Biochemist: The target is protein family PM-1, from Prochlorococcus: MAGPKRDEAKSILSYVRQELRYMDEDLRNDGLLPELSSLRSVYEQLSTLLELSDGRRKKKEKPEFPEDKKLSIK

The starting antibody Fv, with each chain numbered sequentially, is: VH: EVQLVESGGVVVQPGGSLRLSCAASGFTLRKYEVSWVRQAPGKGLEWVSLIEFDDDEIYYADSVKGRFTISRDNSKNSLYLQMSSLRAEDTALYYCASSYRTEKRRHLRFMAVWGKGTTVTVSS VL: DIQMTQSPSSLSASVGDRVTITCQASQVITSNLNWYQQKPGKAPKLLIYDADKLQTGVPSRFSGSGSGTDFTFTISSLQPEDIATYYCQQRFPPNGTFGPGTKVDIK

This is the structural model for those sequences.
Amino acid sequence: MAGPKRDEAKSILSYVRQELRYMDEDLRNDGLLPELSSLRSVYEQLSTLLELSDGRRKKKEKPEFPEDKKLSIK
Amino acid sequence: EVQLVESGGVVVQPGGSLRLSCAASGFTLRKYEVSWVRQAPGKGLEWVSLIEFDDDEIYYADSVKGRFTISRDNSKNSLYLQMSSLRAEDTALYYCASSYRTEKRRHLRFMAVWGKGTTVTVSS
Amino acid sequence: DIQMTQSPSSLSASVGDRVTITCQASQVITSNLNWYQQKPGKAPKLLIYDADKLQTGVPSRFSGSGSGTDFTFTISSLQPEDIATYYCQQRFPPNGTFGPGTKVDIK
Repeated sequence: MAGPKRDEAKSILSYVRQELRYMDEDLRNDGLLPELSSLRSVYEQLSTLLELSDGRRKKKEKPEFPEDKKLSIK
Repeated sequence: EVQLVESGGVVVQPGGSLRLSCAASGFTLRKYEVSWVRQAPGKGLEWVSLIEFDDDEIYYADSVKGRFTISRDNSKNSLYLQMSSLRAEDTALYYCASSYRTEKRRHLRFMAVWGKGTTVTVSS
Repeated sequence: DIQMTQSPSSLSASVGDRVTITCQASQVITSNLNWYQQKPGKAPKLLIYDADKLQTGVPSRFSGSGSGTDFTFTISSLQPEDIATYYCQQRFPPNGTFGPGTKVDIK
């Protein structure tokens, strides 16, 4: 896996681990079930990680970074 | 009642070192995300560093990696920023900020409580 | 670090106008975006967290939307006390980068 994809996977894993940790603390300490938005975010990140690991990332372009667009106008 | 108070900002020479402190009162600092954010005169906000609740993870901005170290001392309910190899561009008002809120759901990723800041001036 | 941009860098509007500020991240951050208000000489104040959630005690004229890389902050009816600089902040590991800010003034 190339460096940028490795960095992305690392960030996703860090995010998911931290979110699950927060959910666990909220549930244990205050009986709060995870918020739907938090669960959806974790699910979406795991789906991205699956695609990275499988190598079958769908062709989906990020919007051009506005700074890059400004710099590219020639 | 809930308060963050920064201290330790002074004038220092380039290449120097300085430790900033942030004392929390009214809540247990360790249980919340805490950040250092700086603002150079007339400029925008720049995130410097943060530490997750229970010291889980520590992150640094690229501009300060290797020069600054964040730490938390539970016995003093305090956050620290050890700065070294200081440069002119480190001149700023340094804020301490925390995710603390009175609401039940506490483990959120933002800065809800802020101090007034402490000024660091790096000048030759 | 994840780069953040904001548009416009400044604006002037009349009381009662709808104000819109946009923020873009250099990579996908899901909904991990916060909005802060800073008045001159004061510490920033959290208004919106997780892209669209209103912080307790913040007037309902403030709102946020977006996910992924493109985010919008709206003041539905600008008030005199809303003169400030507004910052977005992404909080996706391993950093918490702020945008450059948008200065809002009253005509």

Structural biologist: All the structures and binding effects here come from computational prediction, not laboratory measurement.

Biochemist: For the first round, what do heavy arginine 109 to leucine and light lysine 53 to leucine do to target engagement?

Structural biologist: Engagement is predicted to be far weaker. Heavy Arg109 lies against target Tyr15, Gln18 and Tyr22 and forms a salt bridge with Glu19, while light Lys53 pairs with target Glu35 and hydrogen-bonds to Ser37. Leucine can make none of those polar links, and the variant cannot be placed reliably. Losing positive charge beside these acids probably hurts.

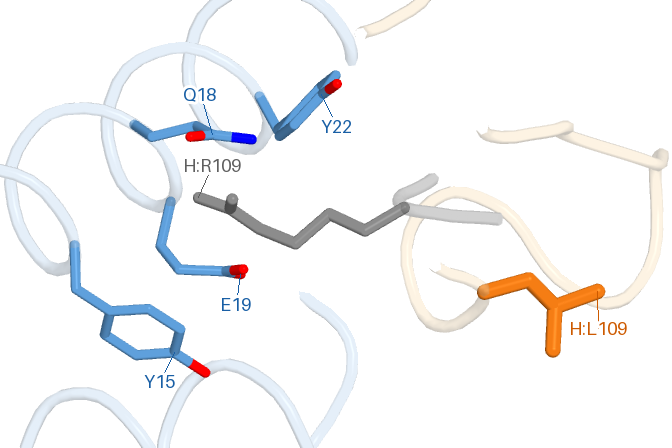
Heavy arginine 109 to leucine, with the old side chain gray, the new one orange, and target Tyr15, Gln18, Glu19 and Tyr22 blue. Here and below, any dashes link polar atoms that lie close in one sampled model; the text counts only contacts that most of the models share.

Biochemist: Is binding increased, decreased or unchanged by heavy arginine 105 to asparagine with light phenylalanine 92 to histidine?

Structural biologist: Greatly decreased, by prediction. Heavy Arg105 bridges target Asp26 and Glu35 and bonds to the Leu33 backbone; light Phe92 rests on target Ser11, Tyr15 and Gln45. No dependable binding arrangement emerges. Short, neutral asparagine presumably cannot span those acids, and histidine offers a smaller, more polar ring.

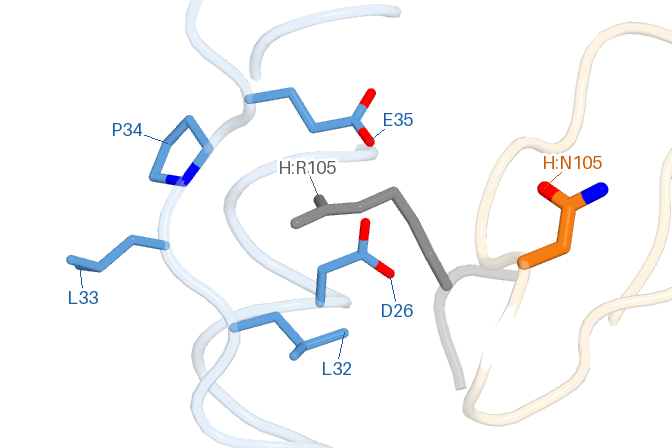
Heavy arginine 105 to asparagine, overlaid on the parent's pose near target Asp26, Leu32, Leu33 and Glu35.

Biochemist: If we swap in heavy histidine 107 to arginine and light phenylalanine 92 to tyrosine, does the binder hold on differently?

Structural biologist: Yes, it is predicted to hold on better, and this becomes the parent sequence. Heavy Arg107 stays against target Tyr22 and trades contact with Glu25 for a salt bridge to Glu19. Light Tyr92 keeps the ring contacts and adds a hydrogen bond to target Gln45. Either gain might offset the hydrogen bonds lost elsewhere.

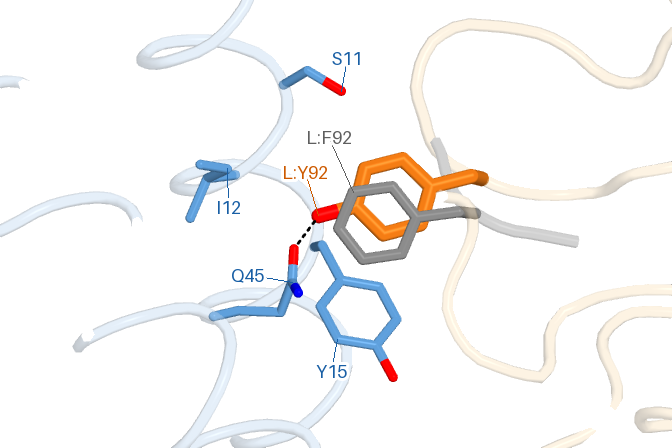
Light phenylalanine 92 to tyrosine, beside target Ser11, Ile12, Tyr15 and Gln45.

Biochemist: Do heavy aspartate 56 to serine and heavy arginine 106 to lysine make it a weaker binder?

Structural biologist: Yes, weaker in the prediction. Heavy Asp56 forms salt bridges with target Arg17 and Arg21, whereas serine only hydrogen-bonds to Arg21. Heavy Lys106 retains the backbone bond to target Asp26, so the lost acid seems the likelier cause.

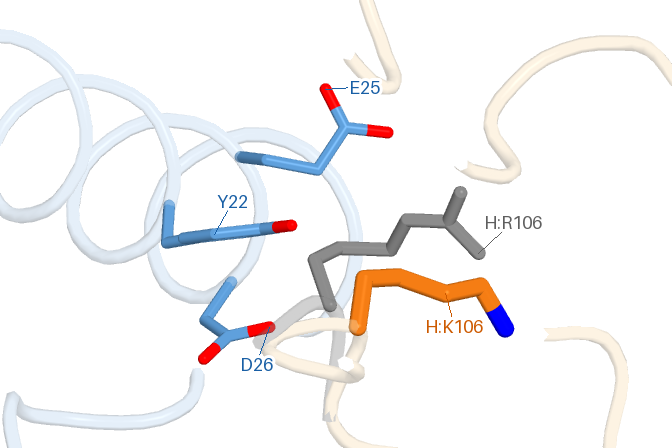
Heavy arginine 106 to lysine, beside target Tyr22, Glu25 and Asp26.

Biochemist: Is the variant with heavy arginine 107 to lysine and light asparagine 32 to histidine a poorer binder than the parent sequence?

Structural biologist: Yes, it is modelled as far poorer. Yet heavy Lys107 keeps the salt bridge to target Glu19, and light His32 packs against and hydrogen-bonds to target Tyr15, which asparagine only grazes. Heavy Arg109 and Lys104 do lose packing on target Tyr22 and Asp30, respectively, but the contacts hardly explain so large a drop.

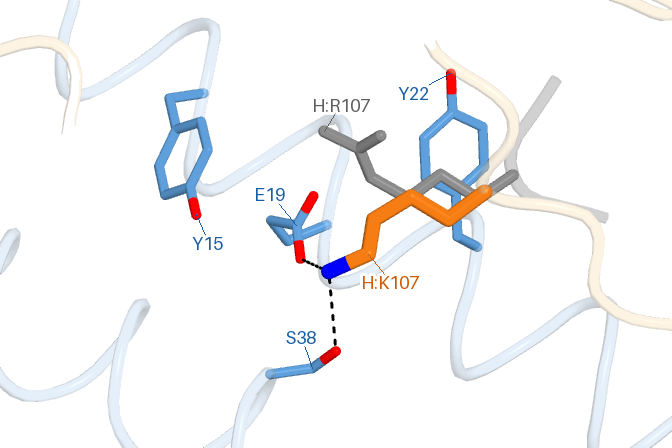
Heavy arginine 107 to lysine, among target Tyr15, Glu19, Tyr22 and Ser38.

Biochemist: Predict how light tyrosine 92 to threonine and light proline 93 to leucine affect engagement.

Structural biologist: I expect much weaker engagement. The parent's pair covers target Ser11, Ser14, Tyr15 and Gln45, while the replacements reach only Ser11. The binder shifts, and heavy Glu57 loses its salt bridge to target Arg17. Threonine is probably too small to stand in for the ring.

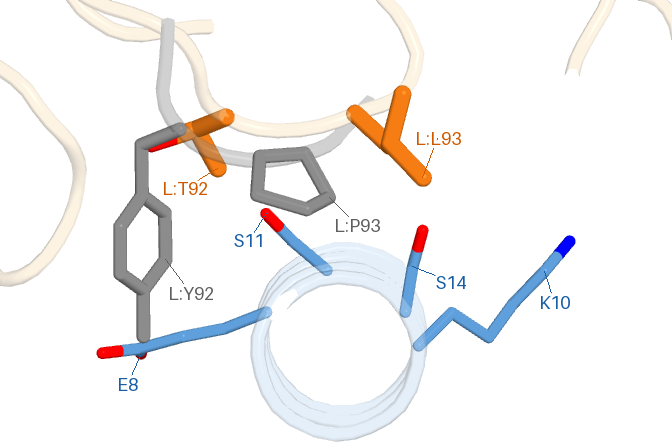
Light tyrosine 92 to threonine and proline 93 to leucine near target Glu8, Lys10, Ser11 and Ser14, with the parent overlaid on the new pose.

Biochemist: How would you classify binding after heavy aspartate 54 to tyrosine and light tyrosine 92 to valine?

Structural biologist: Predicted binding is sharply decreased, with no trustworthy placement. Replacing heavy Asp54 removes a like charge near target Glu25, but light Val92 lacks the ring that meets target Tyr15 and Gln45. I suspect the ring, though neither substitution appears alone.

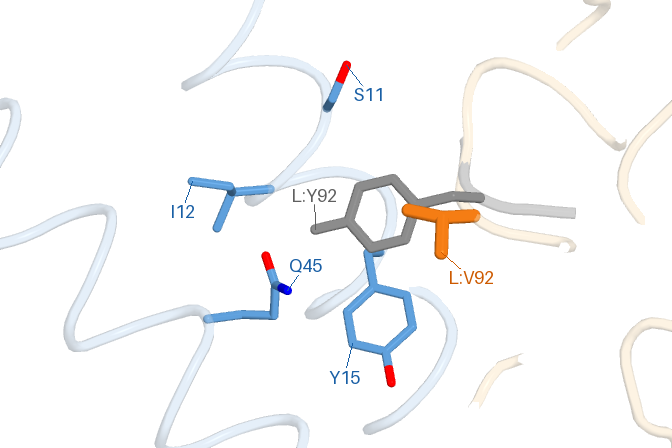
Light tyrosine 92 to valine, with target Ser11, Ile12, Tyr15 and Gln45.

Biochemist: Does the hold change with heavy aspartate 54 to phenylalanine and heavy lysine 104 to proline?

Structural biologist: Yes, the modelled hold loosens. Heavy Phe54 settles on target Arg21 and Tyr22, but its neighbour, heavy Phe53, loses both, so one ring seems merely to displace another. Heavy Pro104 touches target Leu32 instead of Asp30, removing a positive charge from an acidic region.

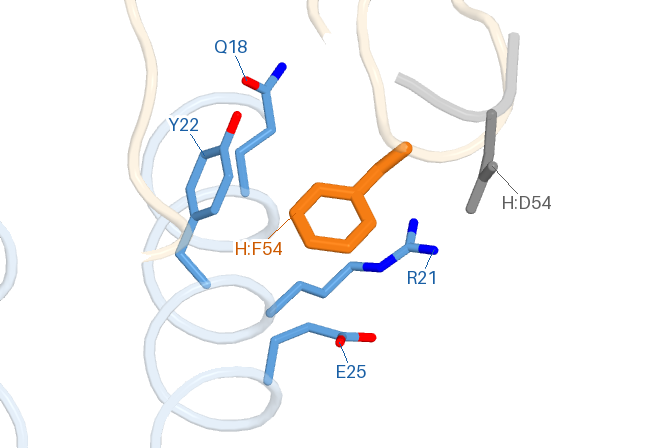
Heavy aspartate 54 to phenylalanine near target Arg21, Tyr22 and Glu25, with the parent overlaid on the new pose.

Biochemist: I wonder whether heavy lysine 104 to arginine and heavy arginine 105 to phenylalanine weaken binding.

Structural biologist: They are predicted to, yes. Heavy Phe105 only brushes target Leu32, giving up the Asp26 salt bridge and the bond to the Leu33 backbone. Heavy Arg104 scarcely reaches target Asp26 and Asp30, so an arginine next door apparently cannot compensate.

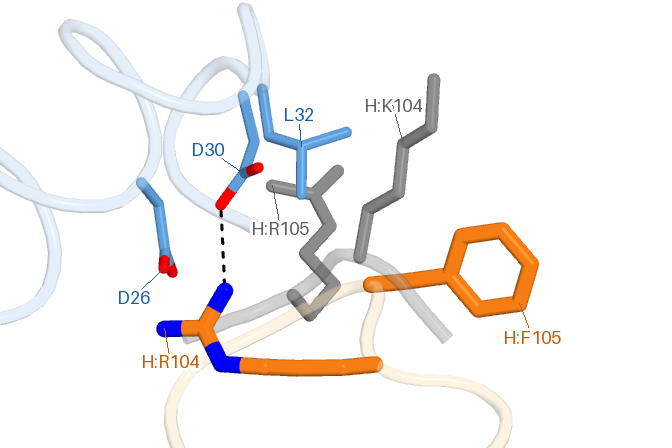
Heavy lysine 104 to arginine and arginine 105 to phenylalanine near target Asp26, Asp30 and Leu32, with the parent overlaid on the new pose.

Biochemist: Do light isoleucine 29 to valine and light threonine 30 to leucine give a poorer binder?

Structural biologist: No, a better one by prediction, and both enter the parent sequence. Light Leu30 keeps threonine's contact with target Gln45 and also reaches Tyr15, whose ring plausibly suits a nonpolar neighbour. Light position 29 makes no lasting target contact either way.

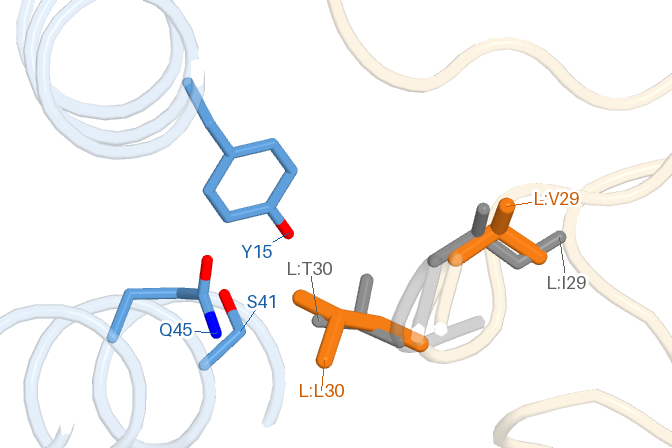
Light isoleucine 29 to valine and threonine 30 to leucine, with target Tyr15, Ser41 and Gln45.

Biochemist: What follows for engagement from heavy arginine 106 to lysine and heavy leucine 108 to tryptophan?

Structural biologist: Weaker engagement is expected. Heavy Lys106 gains a salt bridge to target Asp30 but loses arginine's packing against Glu25 and Asp26. Heavy Trp108, like leucine, just skims target Tyr22, so its bulk appears to buy nothing.

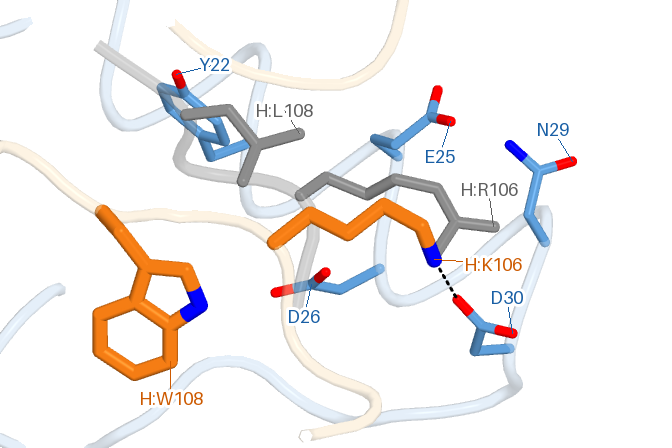
Heavy arginine 106 to lysine and leucine 108 to tryptophan, with target Tyr22, Glu25, Asp26 and Asp30.

Biochemist: Does binding rise, fall or stay unchanged with light leucine 30 to threonine and light asparagine 32 to serine?

Structural biologist: Computed binding is essentially unchanged, so the parent sequence stays. Light Thr30 now contacts target Tyr15 and Gln45 and hydrogen-bonds to Tyr15, while light position 32 remains marginal. Covering that tyrosine may matter more than having leucine do it.

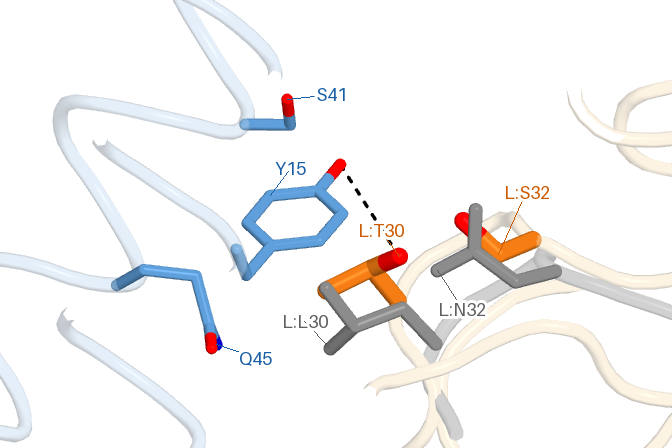
Light leucine 30 to threonine and asparagine 32 to serine, with target Tyr15, Ser41 and Gln45.

Biochemist: With heavy phenylalanine 53 to alanine and heavy aspartate 56 to glutamate, does it hold on any differently?

Structural biologist: Not really; the predicted hold is about the same, and neither is kept. Heavy Ala53 gives up the ring's contacts with target Arg21, Tyr22 and Glu25, and heavy Glu56 pairs with target Arg21 but no longer Arg17. The contacts do not explain why this costs so little.

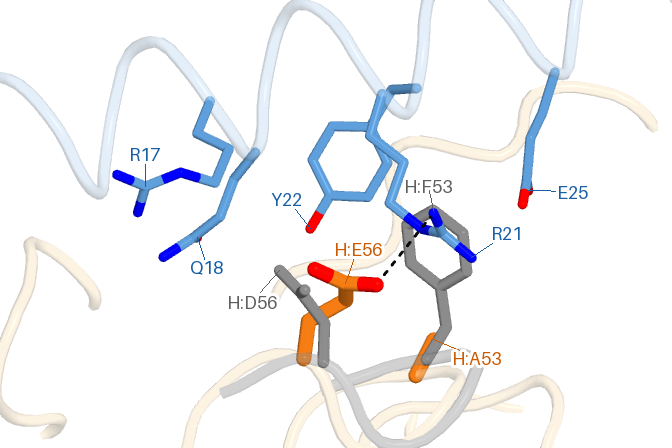
Heavy phenylalanine 53 to alanine and aspartate 56 to glutamate, with target Arg17, Arg21, Tyr22 and Glu25.

Biochemist: Might heavy glutamate 52 to tryptophan with light proline 93 to valine make a weaker binder?

Structural biologist: It is predicted to be stronger, in fact, and becomes the parent sequence. Heavy Glu52 meets only target Gln18, whereas tryptophan spreads across Gln18, Arg21 and Tyr22 and hydrogen-bonds to Tyr22. Light Val93 retains target Ser11 but loses Ser14 and Tyr15. The binder shifts, and light Arg91 gains a hydrogen bond to target Gln18. The broad ring plausibly helps, but so might the repositioning.

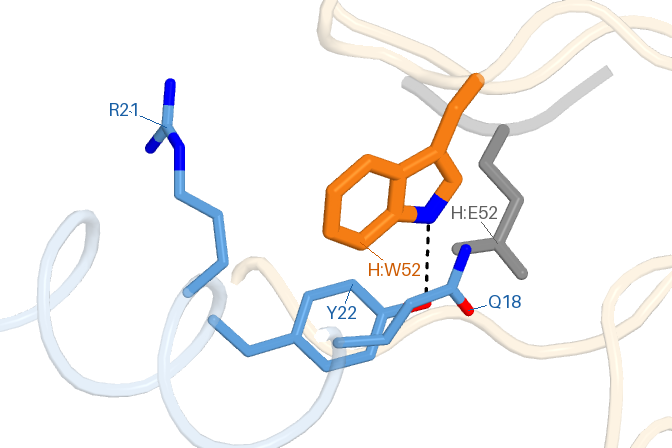
Heavy glutamate 52 to tryptophan, beside target Gln18, Arg21 and Tyr22.

Biochemist: Is binding poorer than the parent's with heavy arginine 105 to glutamate and light tyrosine 92 to phenylalanine?

Structural biologist: Yes, poorer as modelled, and the binder moves. Heavy Glu105 loses arginine's hold on target Asp26, Leu32, Leu33 and Glu35, probably repelled by the acids. Light Phe92 keeps its packing and gains contacts with target Ile12 and Gln18, but loses the hydrogen bond to Gln45.

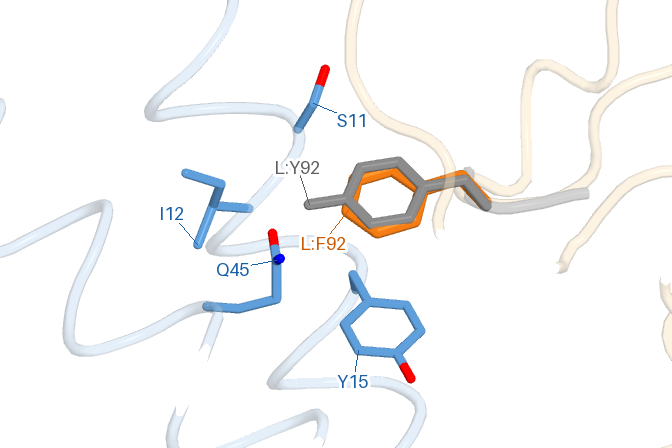
Light tyrosine 92 to phenylalanine, beside target Ser11, Ile12, Tyr15 and Gln45.

Biochemist: Which design is best overall?

Structural biologist: The one carrying heavy Trp52 and Arg107 with light Val29, Leu30, Tyr92 and Val93. Its interface is confidently modelled, and it is predicted to bind far better than the start: VH: EVQLVESGGVVVQPGGSLRLSCAASGFTLRKYEVSWVRQAPGKGLEWVSLIWFDDDEIYYADSVKGRFTISRDNSKNSLYLQMSSLRAEDTALYYCASSYRTEKRRRLRFMAVWGKGTTVTVSS VL: DIQMTQSPSSLSASVGDRVTITCQASQVVLSNLNWYQQKPGKAPKLLIYDADKLQTGVPSRFSGSGSGTDFTFTISSLQPEDIATYYCQQRYVPNGTFGPGTKVDIK

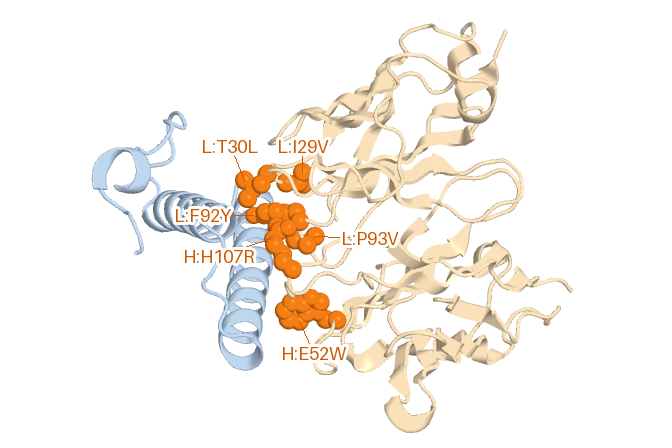
The whole final complex, with the target pale blue, the binder pale orange and side chains that differ from the start as orange spheres.

Biochemist: So what does this target want from a binder?

Structural biologist: The substitutions come in pairs, so individual preferences are inferences. The predictions favor arginines at heavy 105, 106, 107 and 109, whose reach and charge suit the target surface around Glu19, Tyr22, Glu25 and Asp26. They also favor keeping acids at heavy 54, 56 and 57, the loop facing target Arg17 and Arg21. For packing, they favor tryptophan at heavy 52 across target Gln18, Arg21 and Tyr22, with tyrosine at light 92 and leucine or threonine at light 30 against target Tyr15 and Gln45.

They argue against neutral or acidic residues at heavy 105, leucine at heavy 109, smaller side chains at light 92 and aromatic rings at heavy 54. Even lysine at heavy 106 or 107 appears only in variants predicted to be weaker, so charge alone may not be enough.